# Substitutions in a nanobody designed against a bacterial DUF4194 protein

The target was a bacterial DUF4194 domain-containing protein.

Target sequence: MELFEGMLQKDRDEFRRVCNKLMSICFLCRQNEQTRADYYFVLRHKEVFEHYLDILGYTLEVNENLNVIQLVNRENYNHVNLKLNDSIILLLLRILFDEKSRELSVTDVVINVGDIQEKYRSMQIRDKQIDKTTMNNALRLFKRYNLIELLDKDMMQEDARILIYNSILMAVRADDIRRVSEMLSKYRKGGNPTDENPQEDQADQLA

Starting nanobody, numbered sequentially rather than by an antibody scheme: EVQLVESGGGLVQAGGSLRLSCVASGINANLDAMAWYRQPPGNERDWVATIFGSSTSYADSVKGRFTVSRDNAKNTLYLQMNSLEPEDTATYYCWDLLKNIWGQGTLVTVSS

In silico complex, binder last:
Amino acid sequence: MELFEGMLQKDRDEFRRVCNKLMSICFLCRQNEQTRADYYFVLRHKEVFEHYLDILGYTLEVNENLNVIQLVNRENYNHVNLKLNDSIILLLLRILFDEKSRELSVTDVVINVGDIQEKYRSMQIRDKQIDKTTMNNALRLFKRYNLIELLDKDMMQEDARILIYNSILMAVRADDIRRVSEMLSKYRKGGNPTDENPQEDQADQLA
Amino acid sequence: EVQLVESGGGLVQAGGSLRLSCVASGINANLDAMAWYRQPPGNERDWVATIFGSSTSYADSVKGRFTVSRDNAKNTLYLQMNSLEPEDTATYYCWDLLKNIWGQGTLVTVSS
């Protein structure tokens, strides 16, 4: 008997829904109330998810210490390619997460939009701050992938608050920071910062 | 100002082991995001290994043979190199990825 066929009908319907959600957003965070039930459903039926997702070339990475589930495409089919500015903002979020996590053992890591701009300036990436529209678009993208939550309605304000989910630790790994740091090193040394055109460097495909 | 000084290089026979150290000093020195690179004679600098938080990554040519680690109490980054091959001959550098600071390098020569 196949694992899926042994499930109750309601659980089979839920399995299909959660599979599609995982393929769309890549991360299920217990921290996010909108994905908390999905997180526990995957844990309860882990073997079923692993079996069928493995057939499609996906690995299900479950981190119970972080309370995050990640769907990883082993062949990089349908991966999301970020524009350079999006990659920079994601890196800044990851760095800020580490810094804030070291301050008192807090339950949630919350920063302001202004903290991102201040970090960008301190790393001397460019003479000007990140354009507000570019920032807002990146933040909405990272919210969609369950990496952050936007806590205020007007995210154009520098005191607007961002909750950074533990999923950021799984989204930005050693290899990712090295690649971005190498690009930034060339950029800061006075080379043409858009020599590769940020849009071309980030590929045109989104998952 | 942060400074990085590599040490532990030298001559070693193929199949041998060597541990490199990179000591960080100065105000605000930390080792959270660090990498090892190497420059073989007459060639460009190649990436070897990266450590960031608890995450590590390795070049394919060194996986299973090299291990990056750090000791925050000593402000020291390590590269343990096992099963060394002549192709591992290079000047090895540490790099602070966030501050964009390089060490001066330590020479490793692997003889056949």

All structures and binding changes described here came from a model's predictions of each variant's interface, not from measurement.

## CDR2 beside target A174 and D175

The first trial made the substitution S57→T in the binder, where the serine had rested against target D175. It was expected to hurt binding severely. The variant could not be placed on the target with confidence, possibly because the site had no room for an added methyl group.

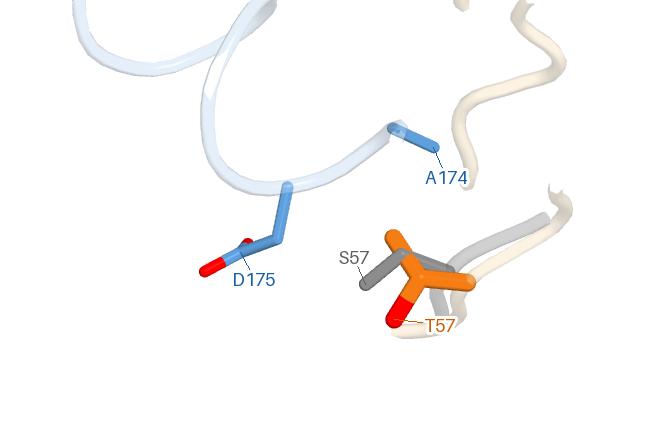
Binder S57→T, overlaid on the parent's pose near target A174 and D175, with the old side chain gray, the new one orange and target residues blue. The close-ups each come from a single predicted structure, whose polar contacts are dashed; the discussion ignores those that don't recur across predictions.

T50→I replaced a binder threonine that lay against target A174. This was expected to hurt. Isoleucine reached target R178 as well, but binder F52 and S55 lost their contacts with A174, including the hydrogen bond from S55 to its backbone. The larger side chain may have disturbed how CDR2 was seated.

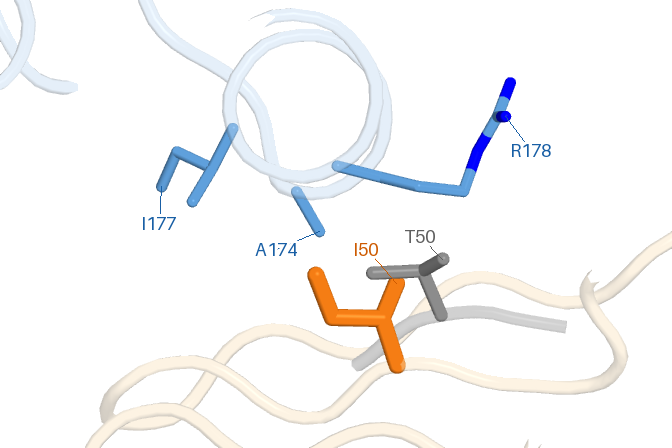
Binder T50→I with target A174, I177 and R178.

## CDR3 and CDR1 near charged target residues

Binder N100 only grazed target S185, R188 and K189. With N100→S, binding was expected to stay about the same. Serine formed a hydrogen bond to R188, and binder D32 gained a salt bridge to target K119, but the hydrogen bonds from binder Y37 to target E182 and from binder S55 to target A174 disappeared. Gains and losses may have cancelled, and the parent sequence, the best so far, was kept.

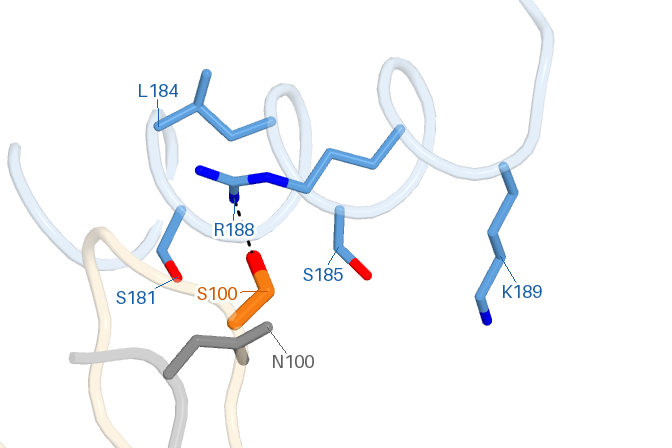
Binder N100→S with target S185, R188 and K189.

D32→E lengthened an acidic CDR1 side chain that formed a salt bridge with target R102 while lying near the like-charged target D98. No real difference was expected, so the aspartate stayed. Glutamate kept both the attraction and the unfavorable neighbor, suggesting that either length served.

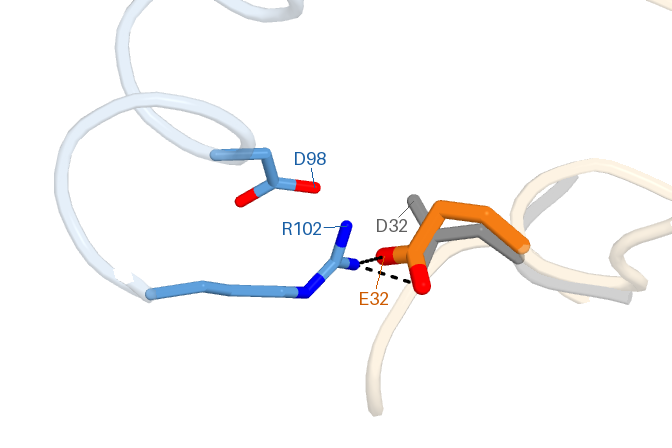
Binder D32→E with target D98 and R102.

N100→L put a hydrophobic residue in place of the binder asparagine skirting target S185, R188 and K189. It was expected to hurt badly, and no reliable binding arrangement emerged. A side chain unable to form hydrogen bonds was probably a poor match for these polar neighbors.

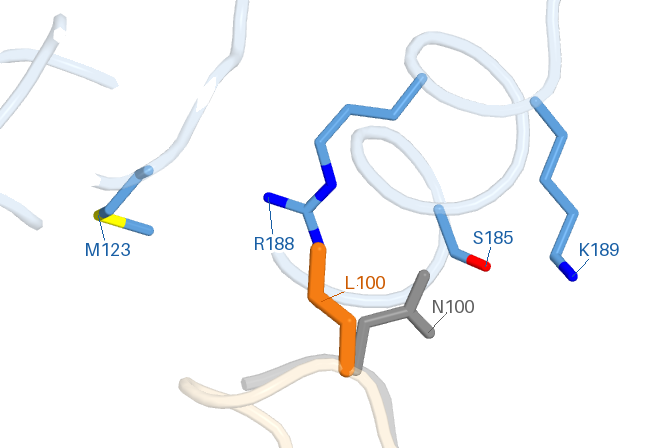
Binder N100→L, overlaid on the parent's pose near target S185, R188 and K189.

## The CDR loops along target I177 and S185

S57→V exchanged the binder serine against target D175 for a branched, nonpolar residue. This was expected to hurt greatly. The model found no dependable placement, and because threonine had kept the hydroxyl and fared similarly, bulk seemed a likelier cause than lost polarity.

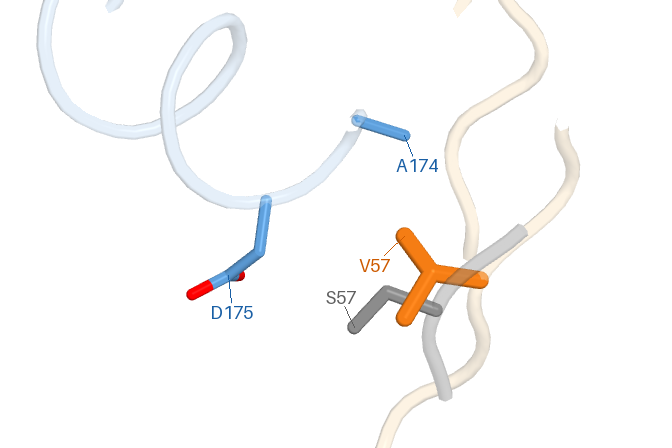
Binder S57→V with target A174 and D175.

Binder A33, in CDR1, made only marginal contact with target I177. A33→V was expected to hurt sharply. The complex became uncertain, leaving no trustworthy contacts to explain why, although valine may have crowded the surrounding loops.

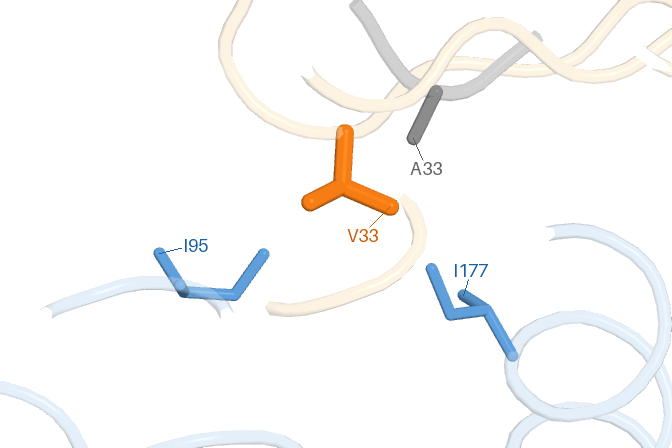
Binder A33→V with target I95 and I177.

S57→N offered target D175 an amide in place of the binder's hydroxyl. It, too, was expected to hurt severely, and the binder's position was left unresolved. Asparagine can donate a hydrogen bond to aspartate, so polarity alone appeared insufficient here.

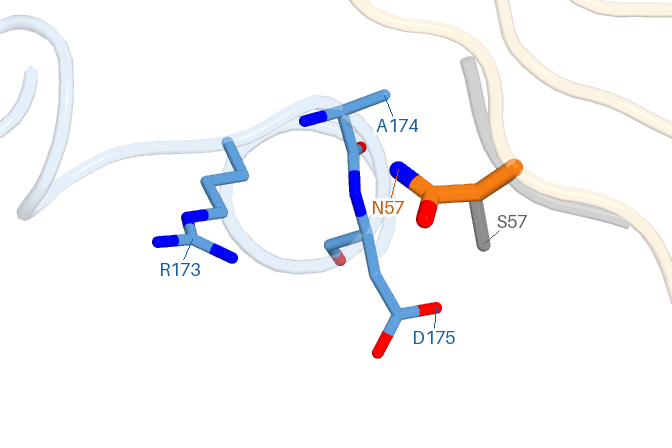
Binder S57→N, overlaid on the parent's pose near target R173, A174 and D175.

N100→G removed the binder side chain that brushed target S185, R188 and K189. The substitution was expected to hurt. Glycine stayed only faintly in touch with R188, and although the backbone of binder L98 gained a hydrogen bond to that arginine, the bond between binder Y37 and target E182 was lost. Serine had lost that bond too, so the difference may have been its ability to supply a polar side-chain contact in return.

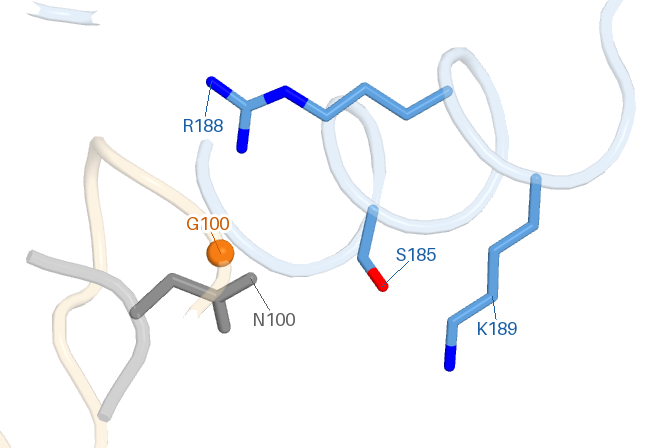
Binder N100→G with target S185, R188 and K189.

Binder S55 lay against target R173 and A174 and formed a hydrogen bond to the A174 backbone. S55→Y was expected to hurt heavily. No convincing complex was predicted, perhaps because the rigid ring could not fit against this target loop.

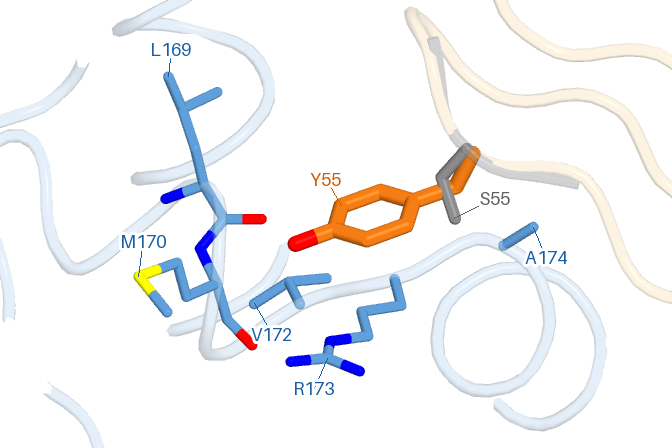
Binder S55→Y, overlaid on the parent's pose near target V172, R173 and A174.

S57→H introduced an imidazole ring where the binder serine met target D175. Once more, the substitution was expected to hurt greatly, and the binder could not be positioned reliably. Threonine, valine, asparagine and histidine differ chemically but are all larger than serine, which pointed to a tight space.

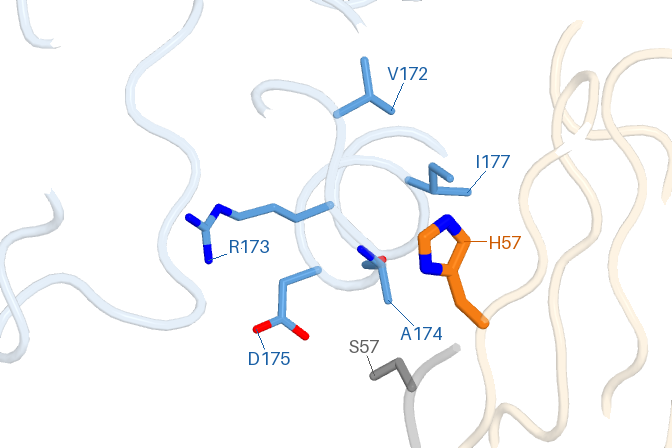
Binder S57→H with target R173, A174 and D175.

## CDR3 and CDR2 around target I95 and A174

L98→I rearranged a binder side chain that nestled against target I95 and I177. It was expected to hurt badly, with the predicted complex becoming unreliable. The two residues are equal in size and similarly hydrophobic, so branching nearer the backbone may have spoiled the fit or altered the CDR3 loop.

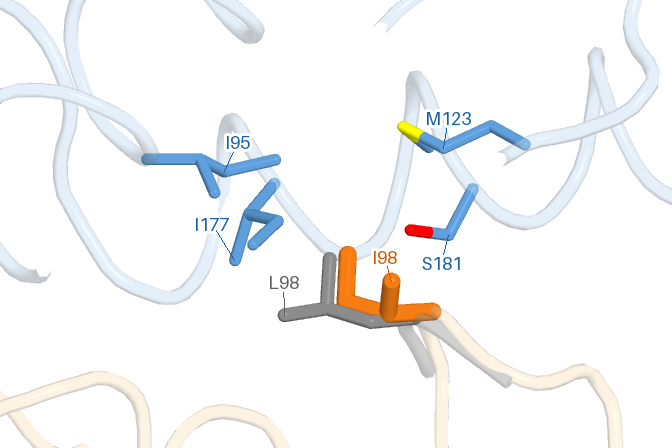
Binder L98→I, overlaid on the parent's pose near target I95, M123 and I177.

S55→E placed a negative charge where the binder serine touched target R173 and bonded to the backbone of target A174. This was expected to help, and the variant became the parent sequence. Glutamate kept the serine's contacts and added a salt bridge to R173, while binder F52 gained contact with target D98. Unlike tyrosine, the flexible acid probably matched the arginine's charge without disrupting the loop contact.

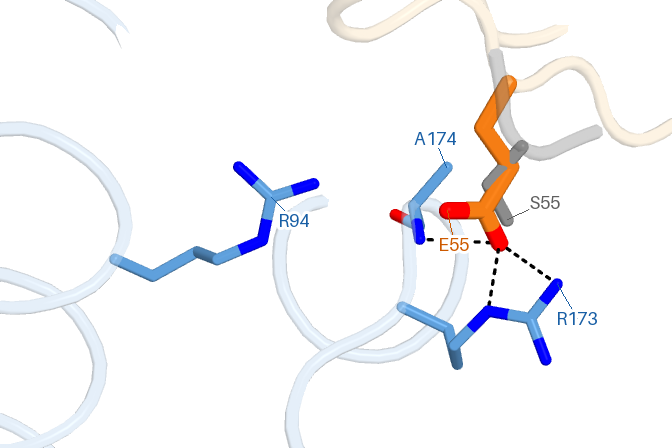
Binder S55→E with target R94, R173 and A174.

In the new parent sequence, binder T50 only skimmed target A174 and R178. T50→L was expected to hurt. Leucine pressed against both residues, and binder L97 reached target I177, so the added contacts did not explain the outcome. Together with the isoleucine result, it suggested that larger hydrophobic residues did not suit this position.

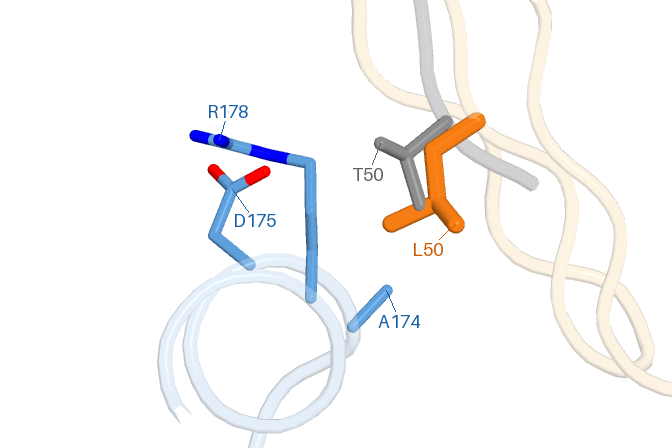
Binder T50→L with target A174, D175 and R178.

L98→R gave a positive charge to the binder position resting on target I95. It was expected to hurt severely. Arginine formed a salt bridge with target E99, but the I95 contact was gone and the nanobody bound in a different orientation in the model. The charge pair apparently could not replace leucine's hydrophobic fit.

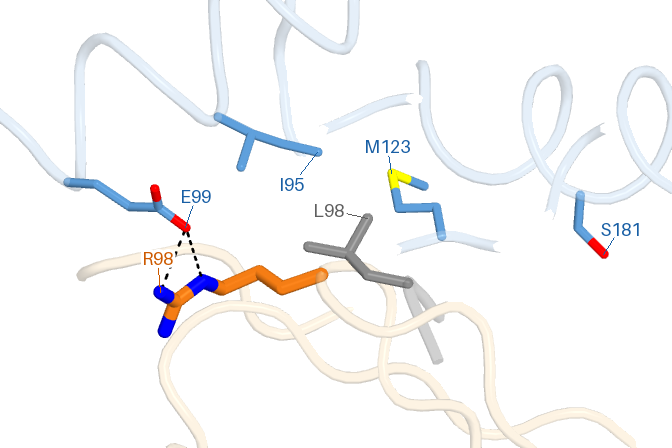
Binder L98→R with target I95, E99 and M123.

G53→F added an aromatic ring at a CDR2 glycine that had no consistent contact with the target. The substitution was expected to help and was carried forward. Phenylalanine lay against target D98 and E99, binder F52 gave up its D98 contact, and binder L97 gained one with target I177. The ring probably covered helix surface that glycine could not reach, despite the acidic neighbors.

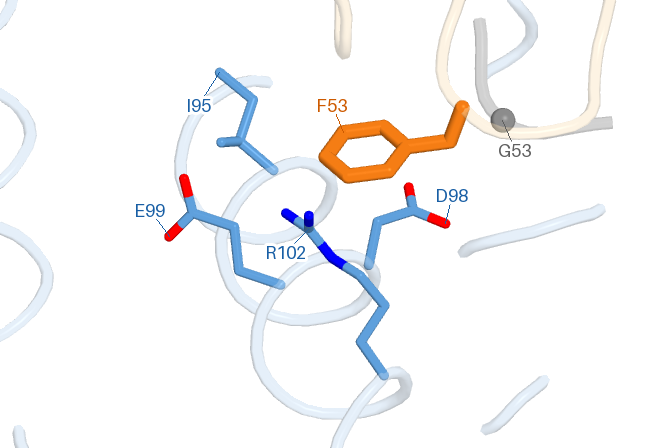
Binder G53→F with target I95, D98, E99 and R102.

## The resulting complex

The best design carried G53→F + S55→E. Together, these were expected to help binding greatly relative to the starting nanobody, and the interface was predicted with confidence.

Final sequence: EVQLVESGGGLVQAGGSLRLSCVASGINANLDAMAWYRQPPGNERDWVATIFFSETSYADSVKGRFTVSRDNAKNTLYLQMNSLEPEDTATYYCWDLLKNIWGQGTLVTVSS

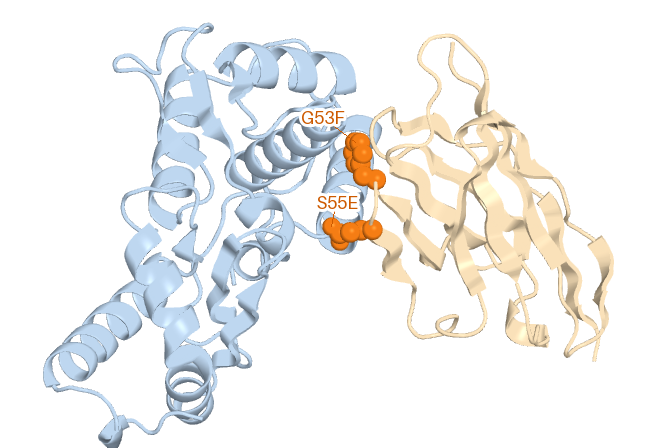
The whole final complex, with the target pale blue, the binder pale orange and the side chains that differ from the start shown as orange spheres.

## What the predictions favored against this target

The predictions favored a hydrophobic center on the target's helices. Binder F52 lay against target R94, I95, A174 and I177, binder L97 against target I177, R178 and S181, and binder L98 against target I95 and M123. Binder W47 covered target R178, and binder W95 covered target S181 and E182. Of these positions only 98 was varied, and it preferred leucine to isoleucine or arginine. An aromatic ring at binder position 53 extended the contact over target D98 and E99.

Around this center, matched charges and hydrogen bonds were favored. Binder E55 paired with target R94 and R173 while bonding to the A174 backbone, and either acidic residue at binder position 32 paired with target R102. Binder Y37 formed a hydrogen bond to target E182, and binder N100 formed one to target S185. Position 100 accepted asparagine or serine, both small and polar.

The predictions argued against enlarging binder S57, A33 or T50, against tyrosine at position 55, and against leucine or glycine at position 100. Added bulk was favored only at positions 53 and 55, where it appeared to reach unused surface or an opposite charge.